# Minibinder variants against a diguanylate cyclase

Target, a diguanylate cyclase from Alphaproteobacteria (possibly a single domain): MEDREKKRLQTLHGYRLLDTPPEPEFDDVVRRAAERFGTPIALMSLVDADRQWFKAKVGLDVDETPRSVAFCAYAIQGDDVMVVEDARDDERFSRNPLVLDDPSIRFYAGAPVTAEGGDKLGTICIIDRRPRHDFSEADREALTKLAAEVSRMLGSAKEMARTG

Starting design, a minibinder of 91 residues: SEYADRELRRLFRQVMRTYRRAVRGSKNEGESREIERDVDEGLRNAEELARIIARVRDEEERRYLSLVHDWLIRYLRKARRLVAEARRRRQ

The two are predicted to dock like this:
Amino acid sequence: MEDREKKRLQTLHGYRLLDTPPEPEFDDVVRRAAERFGTPIALMSLVDADRQWFKAKVGLDVDETPRSVAFCAYAIQGDDVMVVEDARDDERFSRNPLVLDDPSIRFYAGAPVTAEGGDKLGTICIIDRRPRHDFSEADREALTKLAAEVSRMLGSAKEMARTG
Amino acid sequence: SEYADRELRRLFRQVMRTYRRAVRGSKNEGESREIERDVDEGLRNAEELARIIARVRDEEERRYLSLVHDWLIRYLRKARRLVAEARRRRQ
């Protein structure tokens, strides 16, 4: 467990994305996610050792949160889109400061962003201040495709950094 | 503990407000001093919250509260750095 997480973090840090300026290609994916799903918030979240950091964001004015309050920290534990229809009804999140106070999260859906070696670095996620009970399989597939776009972009960026 | 949760949320709101002001950038020495006072108050409140968290009996709850608390302190320190940078740019 700890060795797998240490490896995941090494992979993440190898991309040199943390604490870097916004980039148009990632911003575009996140903007399209917000538009496609009609959510006030969409993020490209990278899960670091003790924080999640947002490489791209719509609708949120901070660059990071503690990992302990991150929905994305749970989402990277699986391969599929994680959907929380109403965070107030979910034991993992019902006492979470982000649910009880601004931004007042109710709905979350997050698709893992995966490095070539299989390590899950973070998610493309969408967040609403209202519950949603009708997030379909087609919606899950659409979010998965957006996350796959990001995963491909990361592969290309890492290859260029290695050779540059 | 409901008491620890309520006090954590109070500090959370205070820290985020202070941080947002610091990000916007202080425009003059008066505003810089206001943000610094808010940071100092936040750090004092964080010390008090640490004592409250220490009394929480449930280990998983205490761990969760401590991690968020640590993050809040880091953001207060970030706010202080941003104010210091703004001052230097004005000199």

The site centres on two stretches of the target, D61 to V69 and R95 to D102. Both mix nonpolar side chains (V62, P66, V69, P97, L98, L100) with acidic ones (D61, D63, E64, D101, D102). Helix 1 of the starting binder lies mostly along the second stretch, reaching the first through M16 and R20. Helix 3 covers target E64 to V69 and also reaches target D50.

All structures and binding changes here are computed predictions, not laboratory observations. Each trial mutates the reference, meaning the best design so far, and is compared with it.

## Charged side chains near target R95 to D101

Trial 1 makes R9K in helix 1, where the binder's arginine rests against target L100 and forms a salt bridge with D101. Predicted affinity falls, and the starting design remains the reference. The variant cannot be placed reliably on the target, so the lysine's contacts are unknown. Since the charge is preserved, arginine's longer reach or its flat guanidinium group probably matters here.

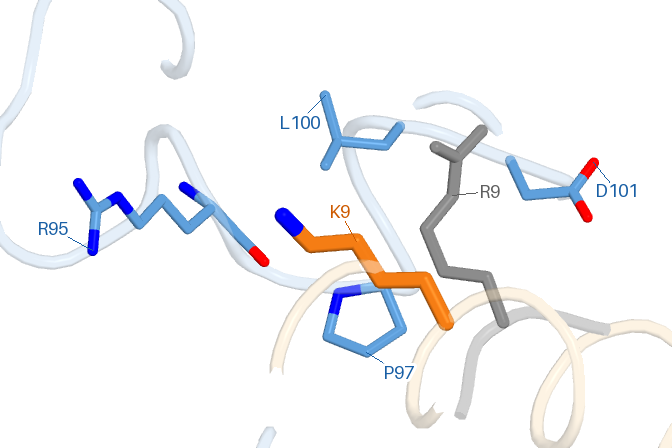
Binder mutation R9K, with the old side chain in gray, the new one in orange, and target R95, P97, L100 and D101 in blue. In every panel, a dashed line is a polar contact in that particular model; the description keeps to bonds found in a majority of the models.

Trial 2 introduces E61V in helix 3, at a glutamate that only grazes target R95. Predicted affinity is essentially unchanged, and the mutation is not kept. The valine sits more fully against R95, but that packing may simply offset the loss of a weak attraction between opposite charges.

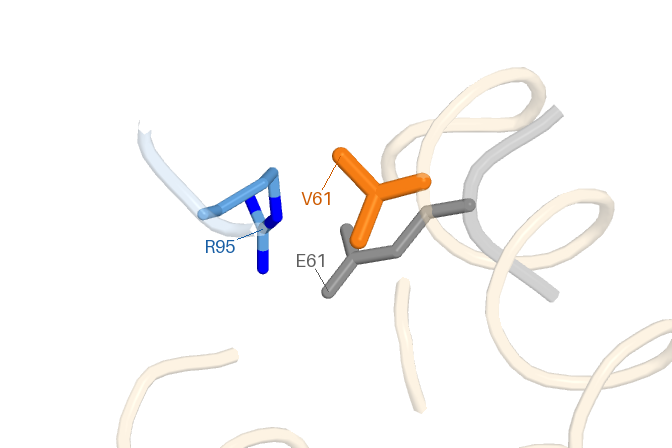
Binder mutation E61V beside target R95.

## The surface around target D61 to V69

Trial 3 combines M16A/R74P. Binder M16, in helix 1, lies against target V62, while binder R74, in helix 3, pairs with target D50. The combination is predicted to weaken binding greatly and is dropped. No dependable bound arrangement emerges. Alanine removes most of a nonpolar side chain, and proline both removes a charge and tends to disrupt a helix. Either could be responsible, and this trial does not separate them.

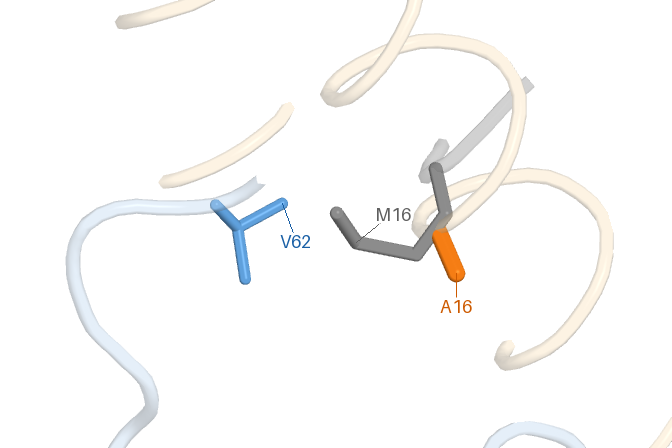
Binder mutation M16A beside target V62.

Trial 4 places V68K in helix 3, where the valine makes only glancing contact with target P66, S68 and V69. Predicted affinity falls sharply, so the valine stays. The variant's position on the target is uncertain. A plausible reading is that this largely nonpolar spot has neither the room nor a partner for a long, charged side chain.

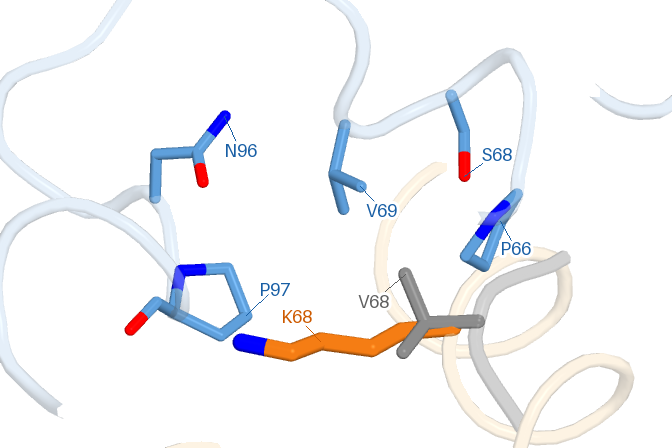
The V68K variant laid onto the reference pose, with target P66, S68, V69, N96 and P97.

Trial 5 makes two charge-preserving mutations in helix 1, D5E/R20K. Binder D5 forms a salt bridge with target R95, and binder R20 lies against target D61 while bridging to both D61 and D102. The variant is predicted to bind more tightly and becomes the reference.

E5 now only brushes target R95, and K20 retains just the bridge to D102. Elsewhere, binder F12 gains contact with target D101, and binder W71 with target V62. The mutated residues themselves touch less than before, so the benefit may come from letting the two aromatic side chains settle closer. Neither mutation can be credited alone.

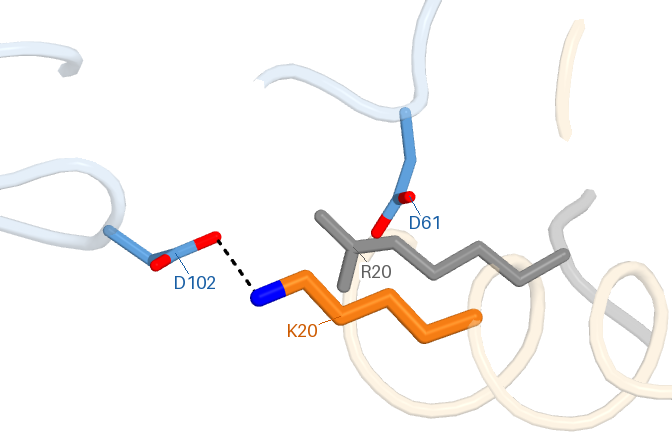
Binder mutation R20K with target D61 and D102.

## Helix 3 facing target D50, E64 and P66

Trial 6 pairs V15I/R63E. Binder V15, in helix 1, has no consistent contact with the target, and R63, in helix 3, just reaches target D50. Predicted affinity falls, and neither mutation is carried forward. Neither new side chain holds a target contact, and binder W71 loses its packing against target V62. A glutamate may be unwelcome near the acidic D50, or the larger isoleucine may alter how the binder's helices fit together. The contacts do not settle which.

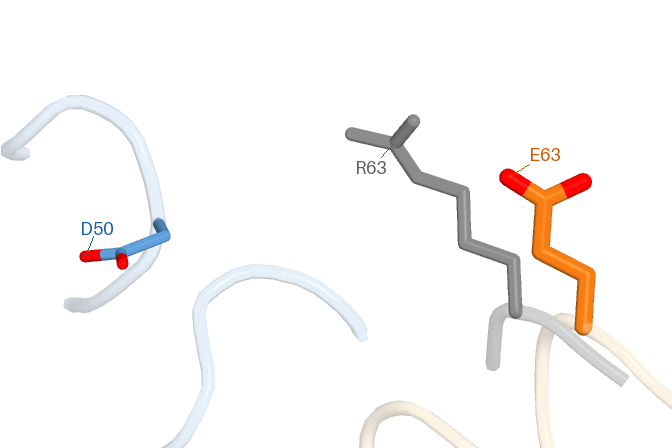
Binder mutation R63E near target D50.

Trial 7 makes L67A in helix 3, shortening a leucine that lightly touches target P66 and S68. Predicted affinity rises substantially, and L67A joins D5E/R20K in the reference. The alanine skims the same two residues, so the contacts do not explain the gain. Leucine may have crowded a close approach, or alanine's strong preference for helices may help, but both ideas are conjecture.

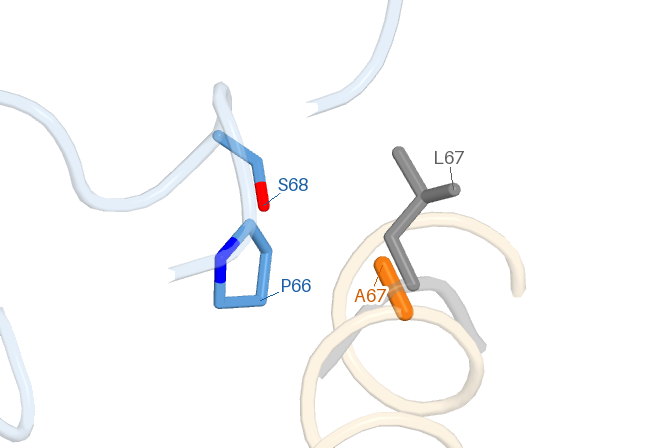
Binder mutation L67A with target P66 and S68.

Trial 8 reverses a charge in helix 3 with R74E. In the current reference, this arginine's salt bridge is to target E64. The mutation is predicted to weaken binding severely, and R74 is retained. The new glutamate sits close to target E64, and repulsion between the two carboxylates is the likely cause. The disturbance also spreads: binder Y19 no longer lies against target D61, and binder K78 loses a salt bridge with target D63.

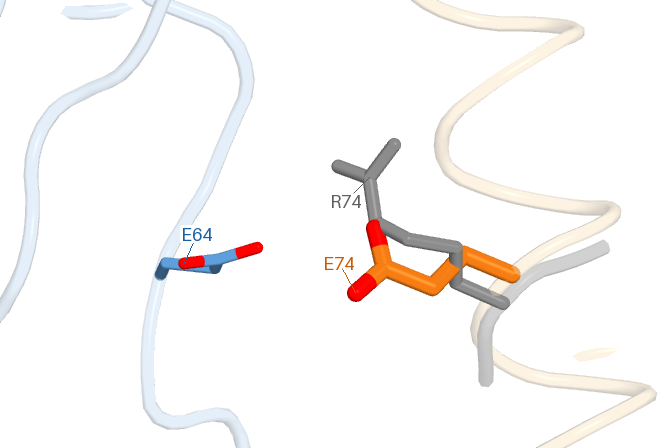
Binder mutation R74E beside target E64.

Trial 9 tests W71V. This helix 3 tryptophan spreads across target V62, E64, T65 and P66 and forms a hydrogen bond to the E64 backbone. The variant is predicted to bind far more weakly and is set aside. It has no trustworthy placement on the target. Valine is nonpolar but small and has no side-chain hydrogen-bond donor, so it presumably replaces neither role of the indole ring.

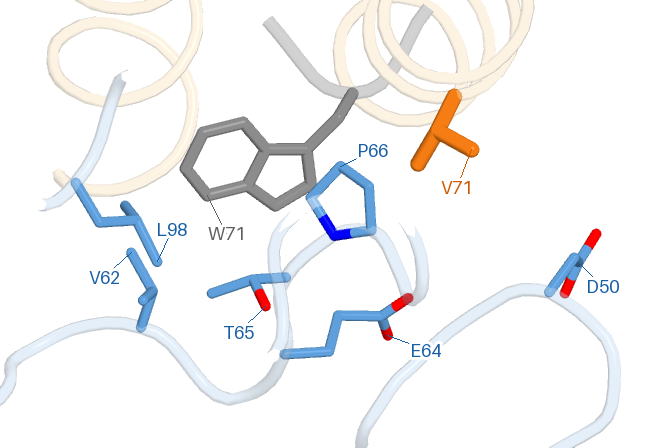
Binder mutation W71V with target D50, V62, E64, T65, P66 and L98.

Trial 10 makes W71M, putting a longer, flexible side chain in place of the ring that covers target V62 and E64 to P66. Predicted affinity falls steeply, leaving the reference unchanged. The methionine lies against target D50, P66 and R67, and the backbone hydrogen bond is gone. Binder K78 takes over from R74 in pairing with target E64, while binder F12 and Y19 lose their contacts with target D101 and D61, respectively. Nonpolar length alone appears to be a poor substitute for a broad ring bearing a donor.

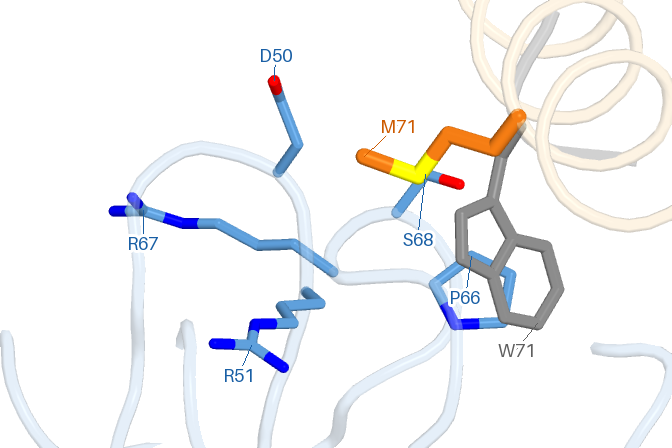
Binder mutation W71M, with the reference binder laid onto the new pose beside target D50, R51, P66, R67 and S68.

## Helix 1 along target L100 to D102

Trial 11 changes both contacting helices with R9L/W71K. Binder R9 touches target L100 and pairs with D101, while W71 covers the patch around target E64 and bonds to its backbone. There is a large fall in predicted affinity, and both mutations are discarded. The modelled complex is too uncertain to show new contacts. Losing the salt bridge and losing the indole are both plausible causes, and their shares cannot be told apart here.

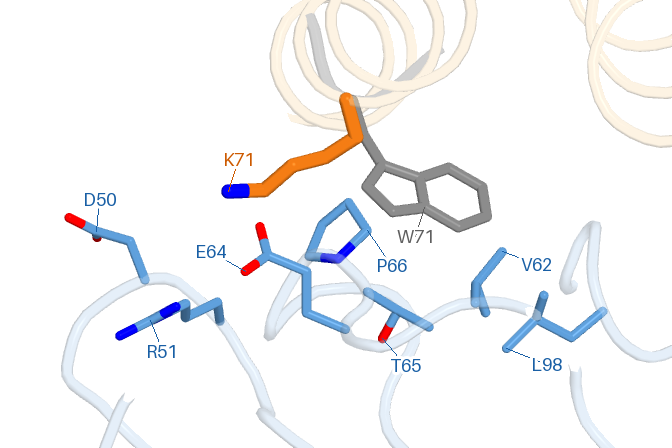
Binder mutation W71K, with the variant laid onto the reference pose near target D50, V62, E64, P66 and L98.

Trial 12 makes R9W alone, replacing the arginine at target L100 and D101 with a bulky, neutral ring. The variant is predicted to bind much more weakly, so R9 stays. The binder shifts, and the tryptophan meets target V69 and P97 instead. Binder F12 trades target D101 for P66, and binder Y75 gains contact with target E64. Binder E5 loses the salt bridge it makes with target R95 in the reference, and binder Y64 leaves target V69. Taken with R9K, this suggests that the position depends on arginine's shape and charge together.

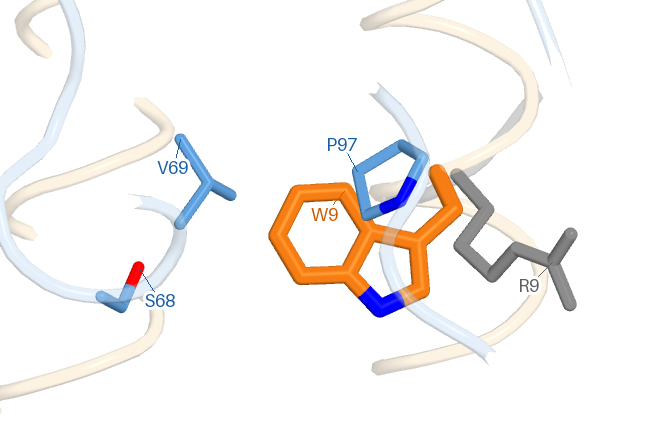
Binder mutation R9W, with the reference binder laid onto the new pose beside target S68, V69 and P97.

Trial 13 introduces K20I at the helix 1 lysine that pairs with target D102. This is predicted to weaken binding by a wide margin, and the lysine is kept. The isoleucine settles against target V62 as the binder moves. New contacts join binder R9 to target P97, R74 to D50 and Y75 to E64, but binder F12 leaves target D101 and binder Y19 leaves both D61 and V62. Arginine and lysine at position 20 each reach target D102, so a positive charge here probably helps keep helix 1 aligned.

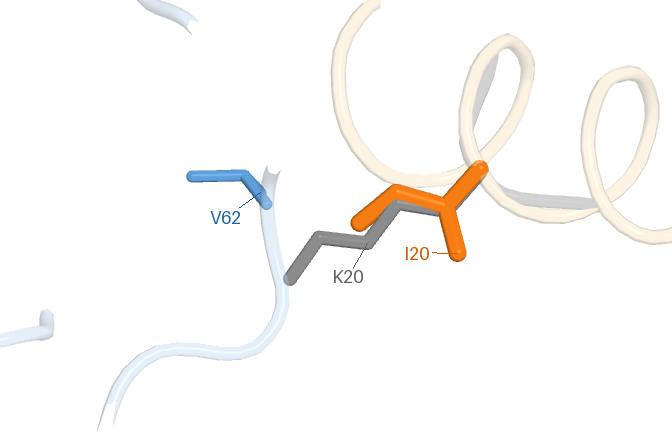
Binder mutation K20I, with the reference binder laid onto the new pose beside target V62.

## Helix 3 over target V62 to P66

Trial 14 makes Y75L in helix 3. The tyrosine rests on target V62 and forms hydrogen bonds to the backbone of D63 and E64. The mutation is predicted to strengthen binding greatly and enters the reference. Leucine keeps the V62 contact without those hydrogen bonds, while binder Y19 gains one to the backbone of target D61. A smaller, aliphatic side chain may let this target loop fit more closely against the binder, outweighing the bonds given up.

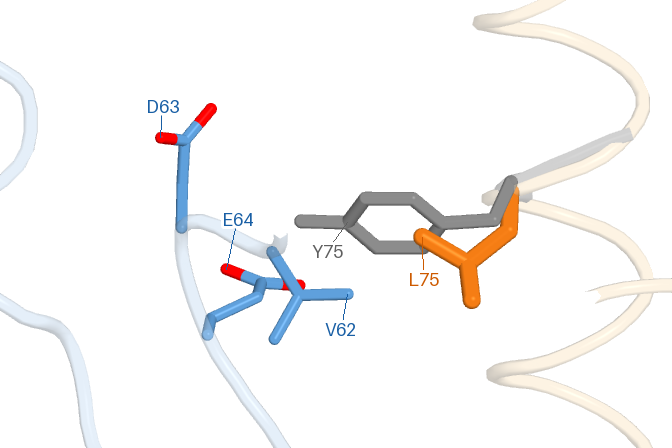
Binder mutation Y75L with target V62, D63 and E64.

Trial 15 tests L75F, exchanging the leucine on target V62 for an aromatic ring without tyrosine's hydroxyl. Predicted affinity falls heavily, and L75 remains. Phenylalanine still contacts V62, but the hydrogen bond from binder Y19 to the target D61 backbone disappears. That bond is missing with both aromatic residues, which suggests that the ring's size or shape hinders the fit that leucine allows.

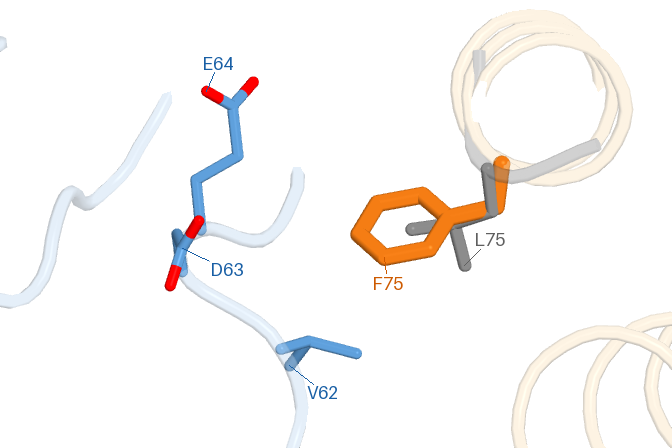
Binder mutation L75F with target V62, D63 and E64.

Trial 16 makes W71K on its own. In this reference the tryptophan touches target L98 as well as V62, E64, T65 and P66, and still bonds to the E64 backbone. The variant is predicted to bind far more weakly and is not kept. The binder is displaced, with the lysine against target D50 and P66. Binder F12 exchanges target D101 for P66 and V69, while binder Y19 gains target E64 but loses both its packing and its hydrogen bond at D61. Despite the nearby acids, a positive charge seems unable to make up for the indole, just as valine and methionine could not.

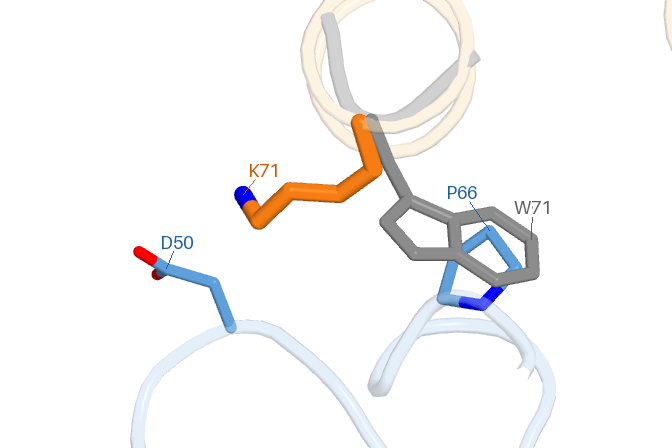
Binder mutation W71K, with the reference binder laid onto the new pose beside target D50 and P66.

## The whole interface

The best design in the series is the trial 14 variant, carrying D5E/R20K/L67A/Y75L. It is predicted to bind far more tightly than the starting design, and its interface is modelled with confidence.

Final sequence: SEYAERELRRLFRQVMRTYKRAVRGSKNEGESREIERDVDEGLRNAEELARIIARVRDEEERRYLSAVHDWLIRLLRKARRLVAEARRRRQ

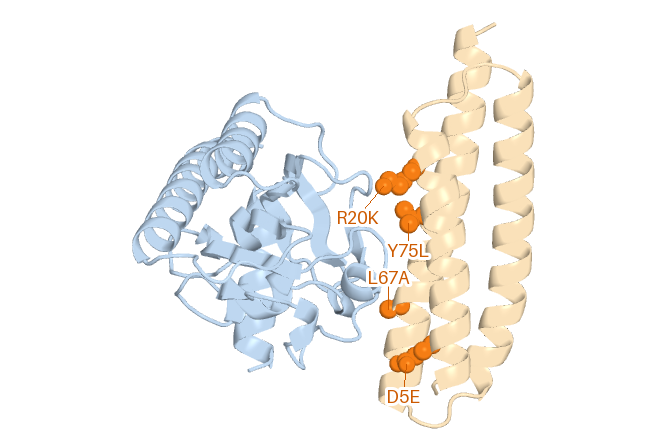
The final complex, with the target in pale blue, the binder in pale orange and the side chains that differ from the start as orange spheres.

Against this target, the predictions favor closely fitted nonpolar side chains on helix 3. Binder position 71 calls for tryptophan, which spans the patch from target V62 to L98 and bonds to the E64 backbone. Its neighbours do better with less bulk: leucine over either aromatic residue at 75, alanine over leucine at 67, and valine over lysine at 68. Binder F12, Y19 and Y64 add aromatic packing in the model, although no trial mutates them.

Around these, the predictions favor basic side chains facing the target's acids: arginine at binder position 9 for D101, lysine at 20 for D102 (preferred to arginine in a trial that also carries D5E), and arginine at 74 for E64. Further modelled salt bridges link binder R13 to target D101, K78 to D63 and E5 to R95. The predictions argue against replacing binder W71 or R9, removing the charge at 20, placing an acid at 74, or putting a ring back at 75.